# Reading a minibinder interface on EngB

The target is the probable GTP-binding protein EngB from an Erysipelotrichaceae bacterium. Its binding site is mostly helical, formed by the stretches Asp90 to Phe101, Glu121 to Asp132 and His158 to Val162, with a few neighboring loop residues.

Target sequence: MINFANAAFVKSATKLSEIPSLAMGEVLLVGKSNVGKSTFINNITNKKKLAYTSSKPGHTQLLNYYNIDNKFYMVDAPGYGYASKGVDLDALFGKMMDEYFKNPRLKLVVVLLDSRRELGENDVEIINYLHDQKIPLLILFTKCDKINQKEKAALLKHIKEVGVDDDYFFVSSLSKINIDKVKGYIENIVK

Starting minibinder, 64 residues: MSLAYLFSVKREFVDYMKKEGKKDLLLLSAFMRAFRKEYREKGGKDSEKIKKKLMKKFKKKLKK

Modelled complex:
């Protein structure tokens, strides 16, 4: 059993030559800016500021590596879908991912989606790309404390309509609902 | 297939939809799905030709 609370920031990397030298499986977290990725990292590791202190906002394309119990790396990718004046952040994200997905350590991509919003075009394209590359993925619908059962049903109908039929869990920014299930899912893949 | 290239193909169709005052994620998804299918069927060749053909086809569908 992996102890997710035994978690520490290792380093940031901009390319594969910079990733940590100790070879372990990797779980990549992707999602739009402000989707709740930092909150999820802190919730699953039972830390207050683990992700916050290691994140850089804006134009920086960094992969932030967290060592989980000396068993695997949780890797925090830059947010996508946010336009900044004079910078095409989606193109930079796509270029980084093109190199990263050559990484043989990758075991799972966790796609975080804000449960309050319809999927964006980038969300759909990333999911379809992962399907085409046969890269395993798990969907986490974040901020589920802010939606009701009718909204959940509509969201699930919507994702099926756009071709999303992957495993998923609803997670919250306010509680640890389904976090133990997410841990079990990850443990089974990185073992 | 490059995710950066896929984003550029997607952006071209999204930009067209914005020009027409439209927002249709389902149609965009269908366009991108058709693009990927043809790209795979042609062994990764002729991507620009495939894009041009499918853009013409799906622009018609956007107008009804």

All structures here are computed, and changes in binding reflect how a prediction model rates each interface, not measurements. Each mutant is made from, and compared with, the best design so far: the current lead.

## Around the target's Glu121

L25D is predicted to destabilize the complex. Leu25, in the binder's second helix, rests against the target's Val124 and Val162. Aspartate gives up those hydrophobic contacts and brings a negative charge near the target's Glu118, and both effects probably hurt. The starting design remains the current lead.

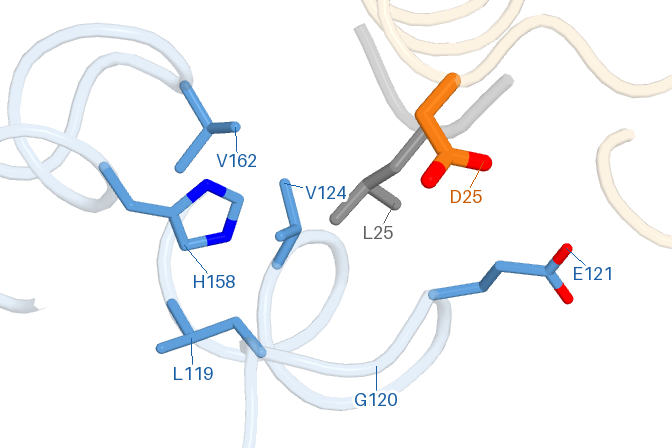
L25D near the target's Val124 and Val162, with the old side chain in gray, the new one in orange and target residues in blue. Throughout, dashed lines are the polar contacts of just the one model drawn; some don't hold up in repeat predictions, and the text doesn't count them.

K10L scores above the starting design and becomes the current lead. Lys10, in the binder's first helix, lies against the target's Glu121 and hydrogen-bonds to Asn122. Leucine cannot make that bond but touches both residues, while the binder's Leu3 gains a contact with the target's Phe93. Nonpolar packing seems to be worth more here than the hydrogen bond, even beside an acidic residue.

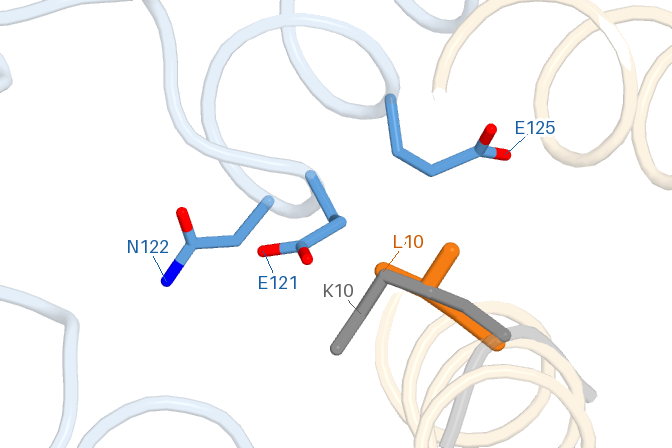
K10L beside the target's Glu121, Asn122 and Glu125.

## The binder's N-terminal end

L3I scores below the current lead. Leu3, early in the first helix, nestles among the target's Phe93, Gly94, Met97 and Tyr129, and its backbone hydrogen-bonds to Asp98. Isoleucine keeps most of this but trades Phe93 for Phe101. The binder's Met1 also loses its backbone hydrogen bond to the target's Tyr129, and its Phe7 loses touch with Gly94. Branching closer to the backbone may unsettle this end of the helix.

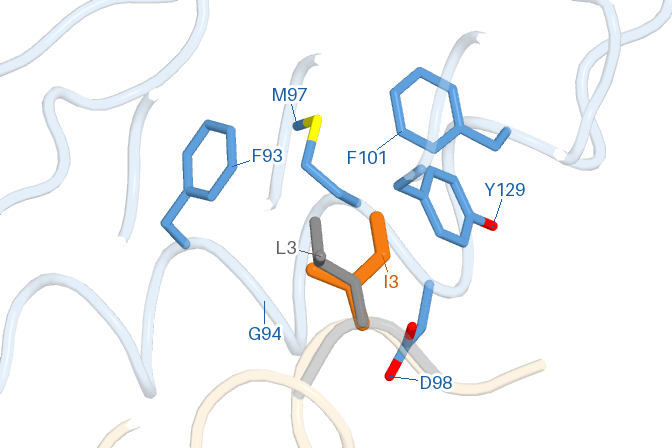
L3I among the target's Phe93, Gly94, Met97, Phe101 and Tyr129.

L3Y is predicted to destabilize the complex severely. Tyrosine retains all of leucine's partners and reaches the target's Ile126 too, but its neighbors suffer: the binder's Phe7 parts from Gly94 and Ile126, and Met1 again loses its bond to Tyr129. The larger ring appears to intrude on space that Phe7 needs.

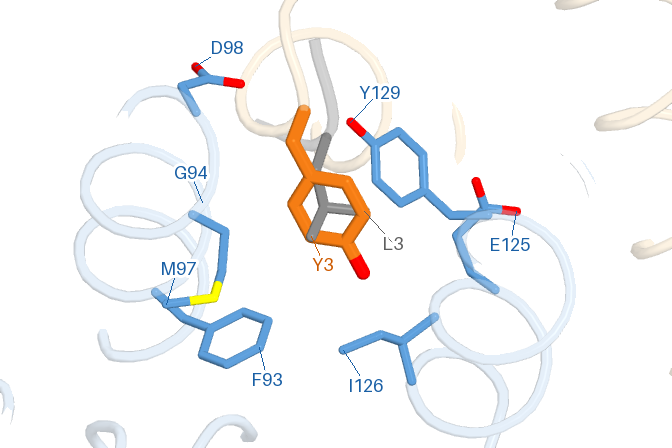
L3Y with the target's Phe93, Met97, Ile126 and Tyr129.

A4K scores about level with the current lead and is not kept. The binder's Ala4 sits against the target's Gly94 and Lys95, with a backbone hydrogen bond to Asp98. The lysine mutant lacks that bond but adds a contact with Ala91. There seems to be room for a long side chain, with no net benefit.

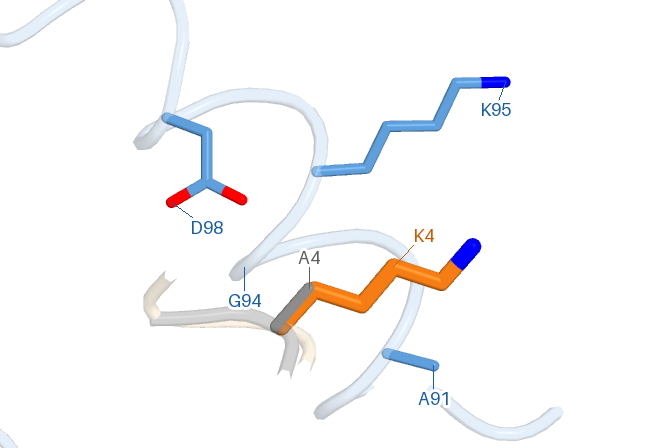
A4K next to the target's Ala91, Gly94, Lys95 and Asp98.

## The faces around the target's Glu125 and Asp90

R36G scores below the current lead. From the binder's second helix, Arg36 forms salt bridges with the target's Glu125 and Asp132 and leans on Asn128. Glycine makes no lasting contact. Losing the charge pairing is the likely cost, though glycine also tends to loosen helices.

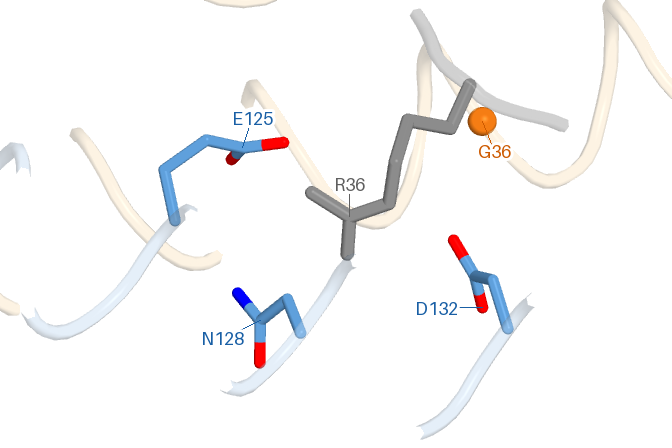
R36G opposite the target's Glu125, Asn128 and Asp132.

With F7V, the design falls far below the current lead. Phe7, in the binder's first helix, spans two target helices, touching Asp90, Phe93 and Gly94 on one and Asn122, Glu125 and Ile126 on the other. The valine mutant cannot be placed reliably on the target, so its contacts are unknown. Presumably such a short side chain cannot fill the space the ring occupies.

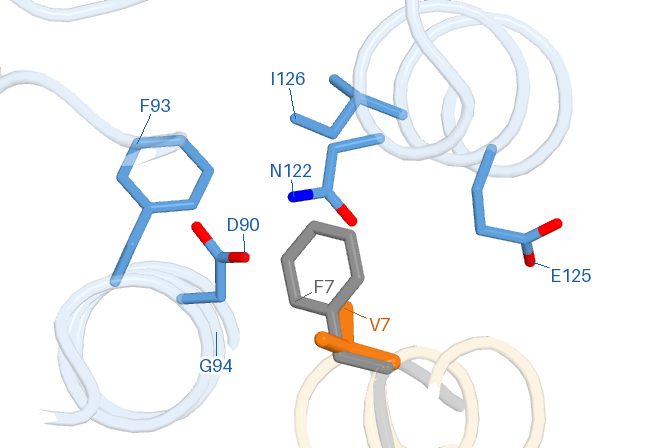
F7V amid the target's Asp90, Phe93, Gly94, Asn122, Glu125 and Ile126.

R11E is predicted to destabilize the complex. One helical turn beyond Phe7, the binder's Arg11 lies against the target's Tyr82, hydrogen-bonds to it, and forms salt bridges with Asp88 and Asp90. Glutamate puts a negative charge beside those two aspartates, probably turning attraction into repulsion.

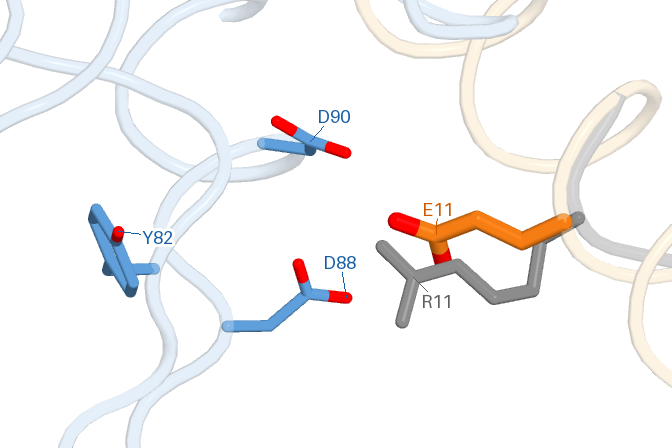
R11E facing the target's Tyr82, Asp88 and Asp90.

## The flanks at the target's Val162 and Asp88

L26T leaves predicted stability about unchanged, and the current lead stays. Leu26, in the binder's second helix, touches only the target's Val162, and the smaller, more polar threonine has no consistent partner. That peripheral contact appears to contribute little.

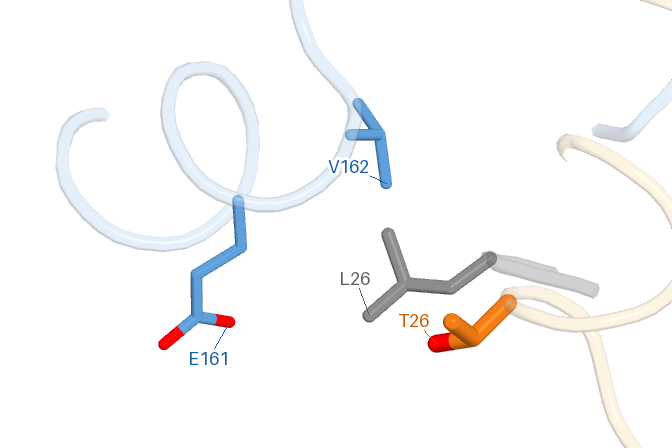
L26T near the target's Glu161 and Val162.

R11K scores on a par with the current lead and is not carried forward. Lysine only grazes the target's Asp88, giving up the binder arginine's salt bridges and its hold on Tyr82. This suggests that those particular contacts are dispensable, and that glutamate's problem was mainly its negative charge.

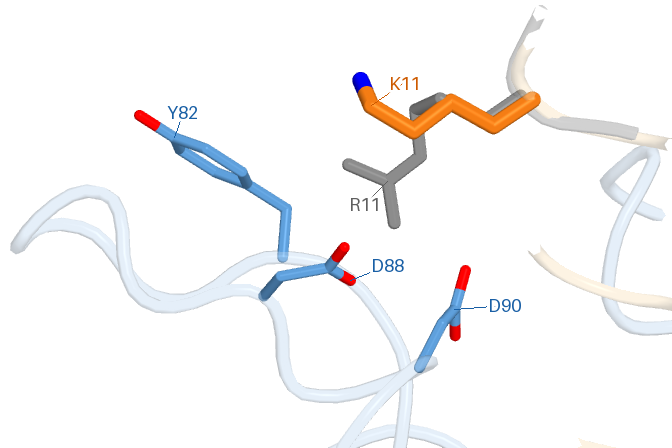
R11K with the target's Tyr82, Asp88 and Asp90.

L25Y makes little difference to predicted stability, so leucine stays. In the current lead, the binder's Leu25 touches the target's Glu121, Val124 and Val162, whereas tyrosine keeps only Glu121. The binder's Leu26 and Met32 also lose their respective contacts with Val162 and Glu125. These losses do not explain the level result, but they suggest that aspartate's charge mattered more in L25D than the missing packing.

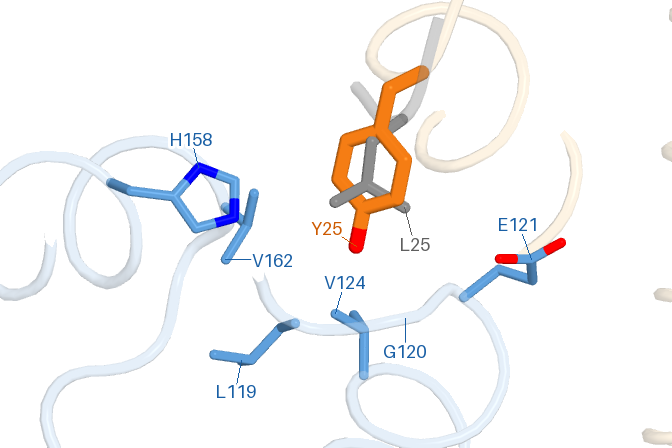
L25Y beside the target's Glu121, Val124 and Val162.

## The target helices carrying Asp132 and Met97

R36N is predicted to destabilize the complex. Asparagine hydrogen-bonds to the target's Glu125 but replaces neither of arginine's salt bridges nor its contact with Asn128. Elsewhere, the binder's Lys23 gains a salt bridge to the target's Glu118, and its Ala4 slips off Lys95. Together with R36G, this suggests that the acidic patch favors a long, positively charged side chain.

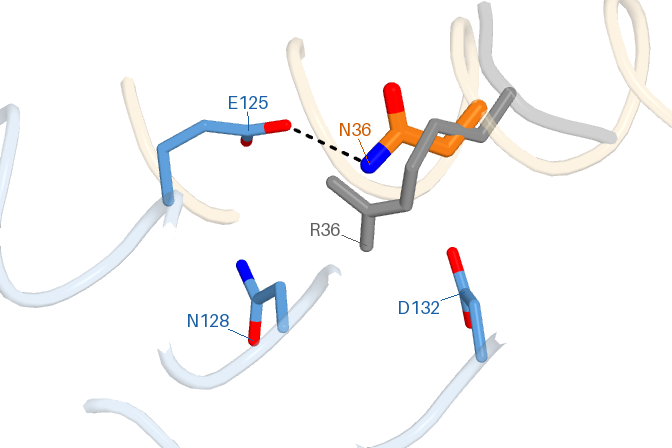
R36N across from the target's Glu125, Asn128 and Asp132.

L3G scores below the current lead. Glycine keeps the backbone hydrogen bond to the target's Asp98 and adds one to Gly94, but all of leucine's side-chain packing disappears. The binder's Met1 and Ser2 lose their hydrogen bonds, and its Ala4 shifts from the target's Gly94 to Ala91. New polar links, from the binder's Lys23 to Glu118 and its Ser29 to Asn128, apparently cannot compensate. With isoleucine and tyrosine also faring worse, this pocket seems to select for both size and shape.

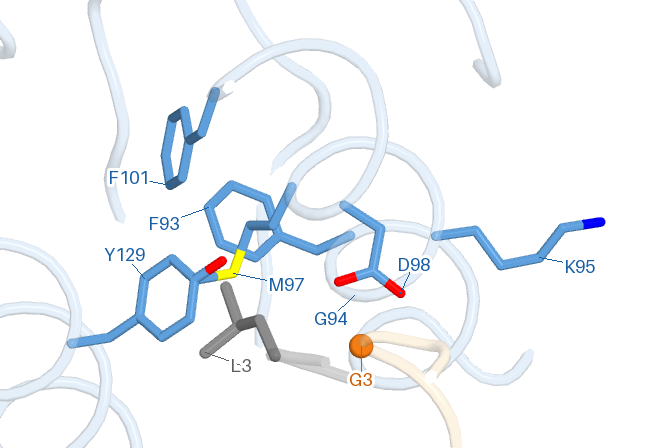
L3G among the target's Phe93, Gly94, Met97, Asp98 and Tyr129.

## The binder's second and third helices

L28V is predicted to stabilize the complex, and this mutant, which also carries K10L, becomes the current lead. Leucine and valine at this second-helix position both touch the target's Glu121, but the binder's Leu25 now reaches the target's Leu119 as well. The shorter side chain may let the helix settle more snugly, although the contacts offer only a hint.

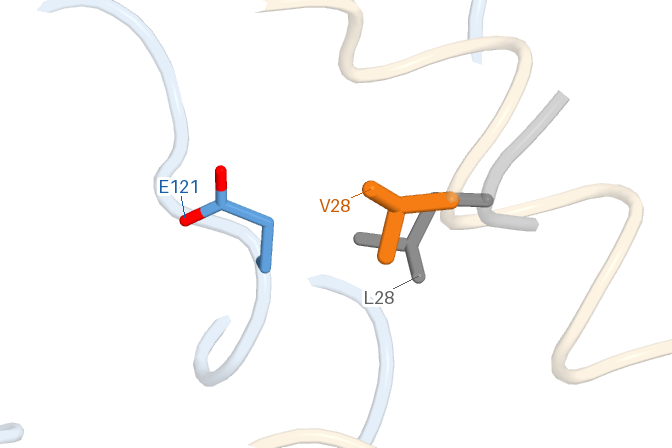
L28V against the target's Glu121.

L54Q scores about the same as the current lead and is not adopted. Position 54 lies in the binder's third helix, where neither leucine nor glutamine makes sustained contact with the target, which fits the neutral result.

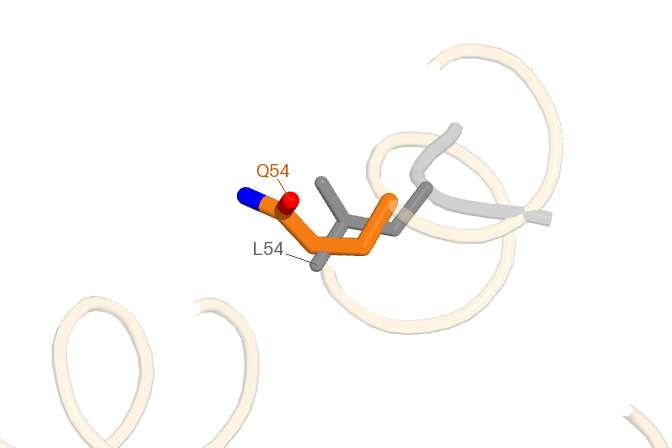
L54Q, with no target residue close enough to be drawn.

## What EngB asks of a binder

The best design overall is K10L + L28V, which scores far above the starting design and has a confidently predicted interface.

Final sequence: MSLAYLFSVLREFVDYMKKEGKKDLLLVSAFMRAFRKEYREKGGKDSEKIKKKLMKKFKKKLKK

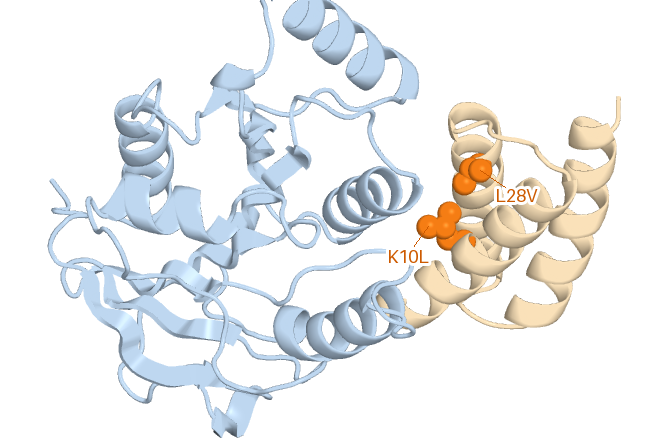
The final complex, with the target in pale blue, the binder in pale orange and the side chains that differ from the start as orange spheres.

The predictions favor a hydrophobic center on the binder's first helix: phenylalanine at position 7, bridging two target helices, and leucine at position 3, against the target's Phe93, Met97 and Tyr129. Beside the target's Glu121, they prefer modest nonpolar side chains, with leucine at binder position 10 and valine at 28. They also favor arginine at binder position 36, pairing with the target's Glu125 and Asp132. The binder's Arg40 pairs with Asp132 too, but is untested.

Binder positions 4, 26 and 54 tolerate the substitutions tried, while 11 accepts arginine or lysine and 25 accepts leucine or tyrosine. The predictions argue against acidic residues at 11 and 25, which sit near the target's own negative charges, against short, neutral side chains at 36, and against shrinking Phe7 or changing the size or branching of Leu3.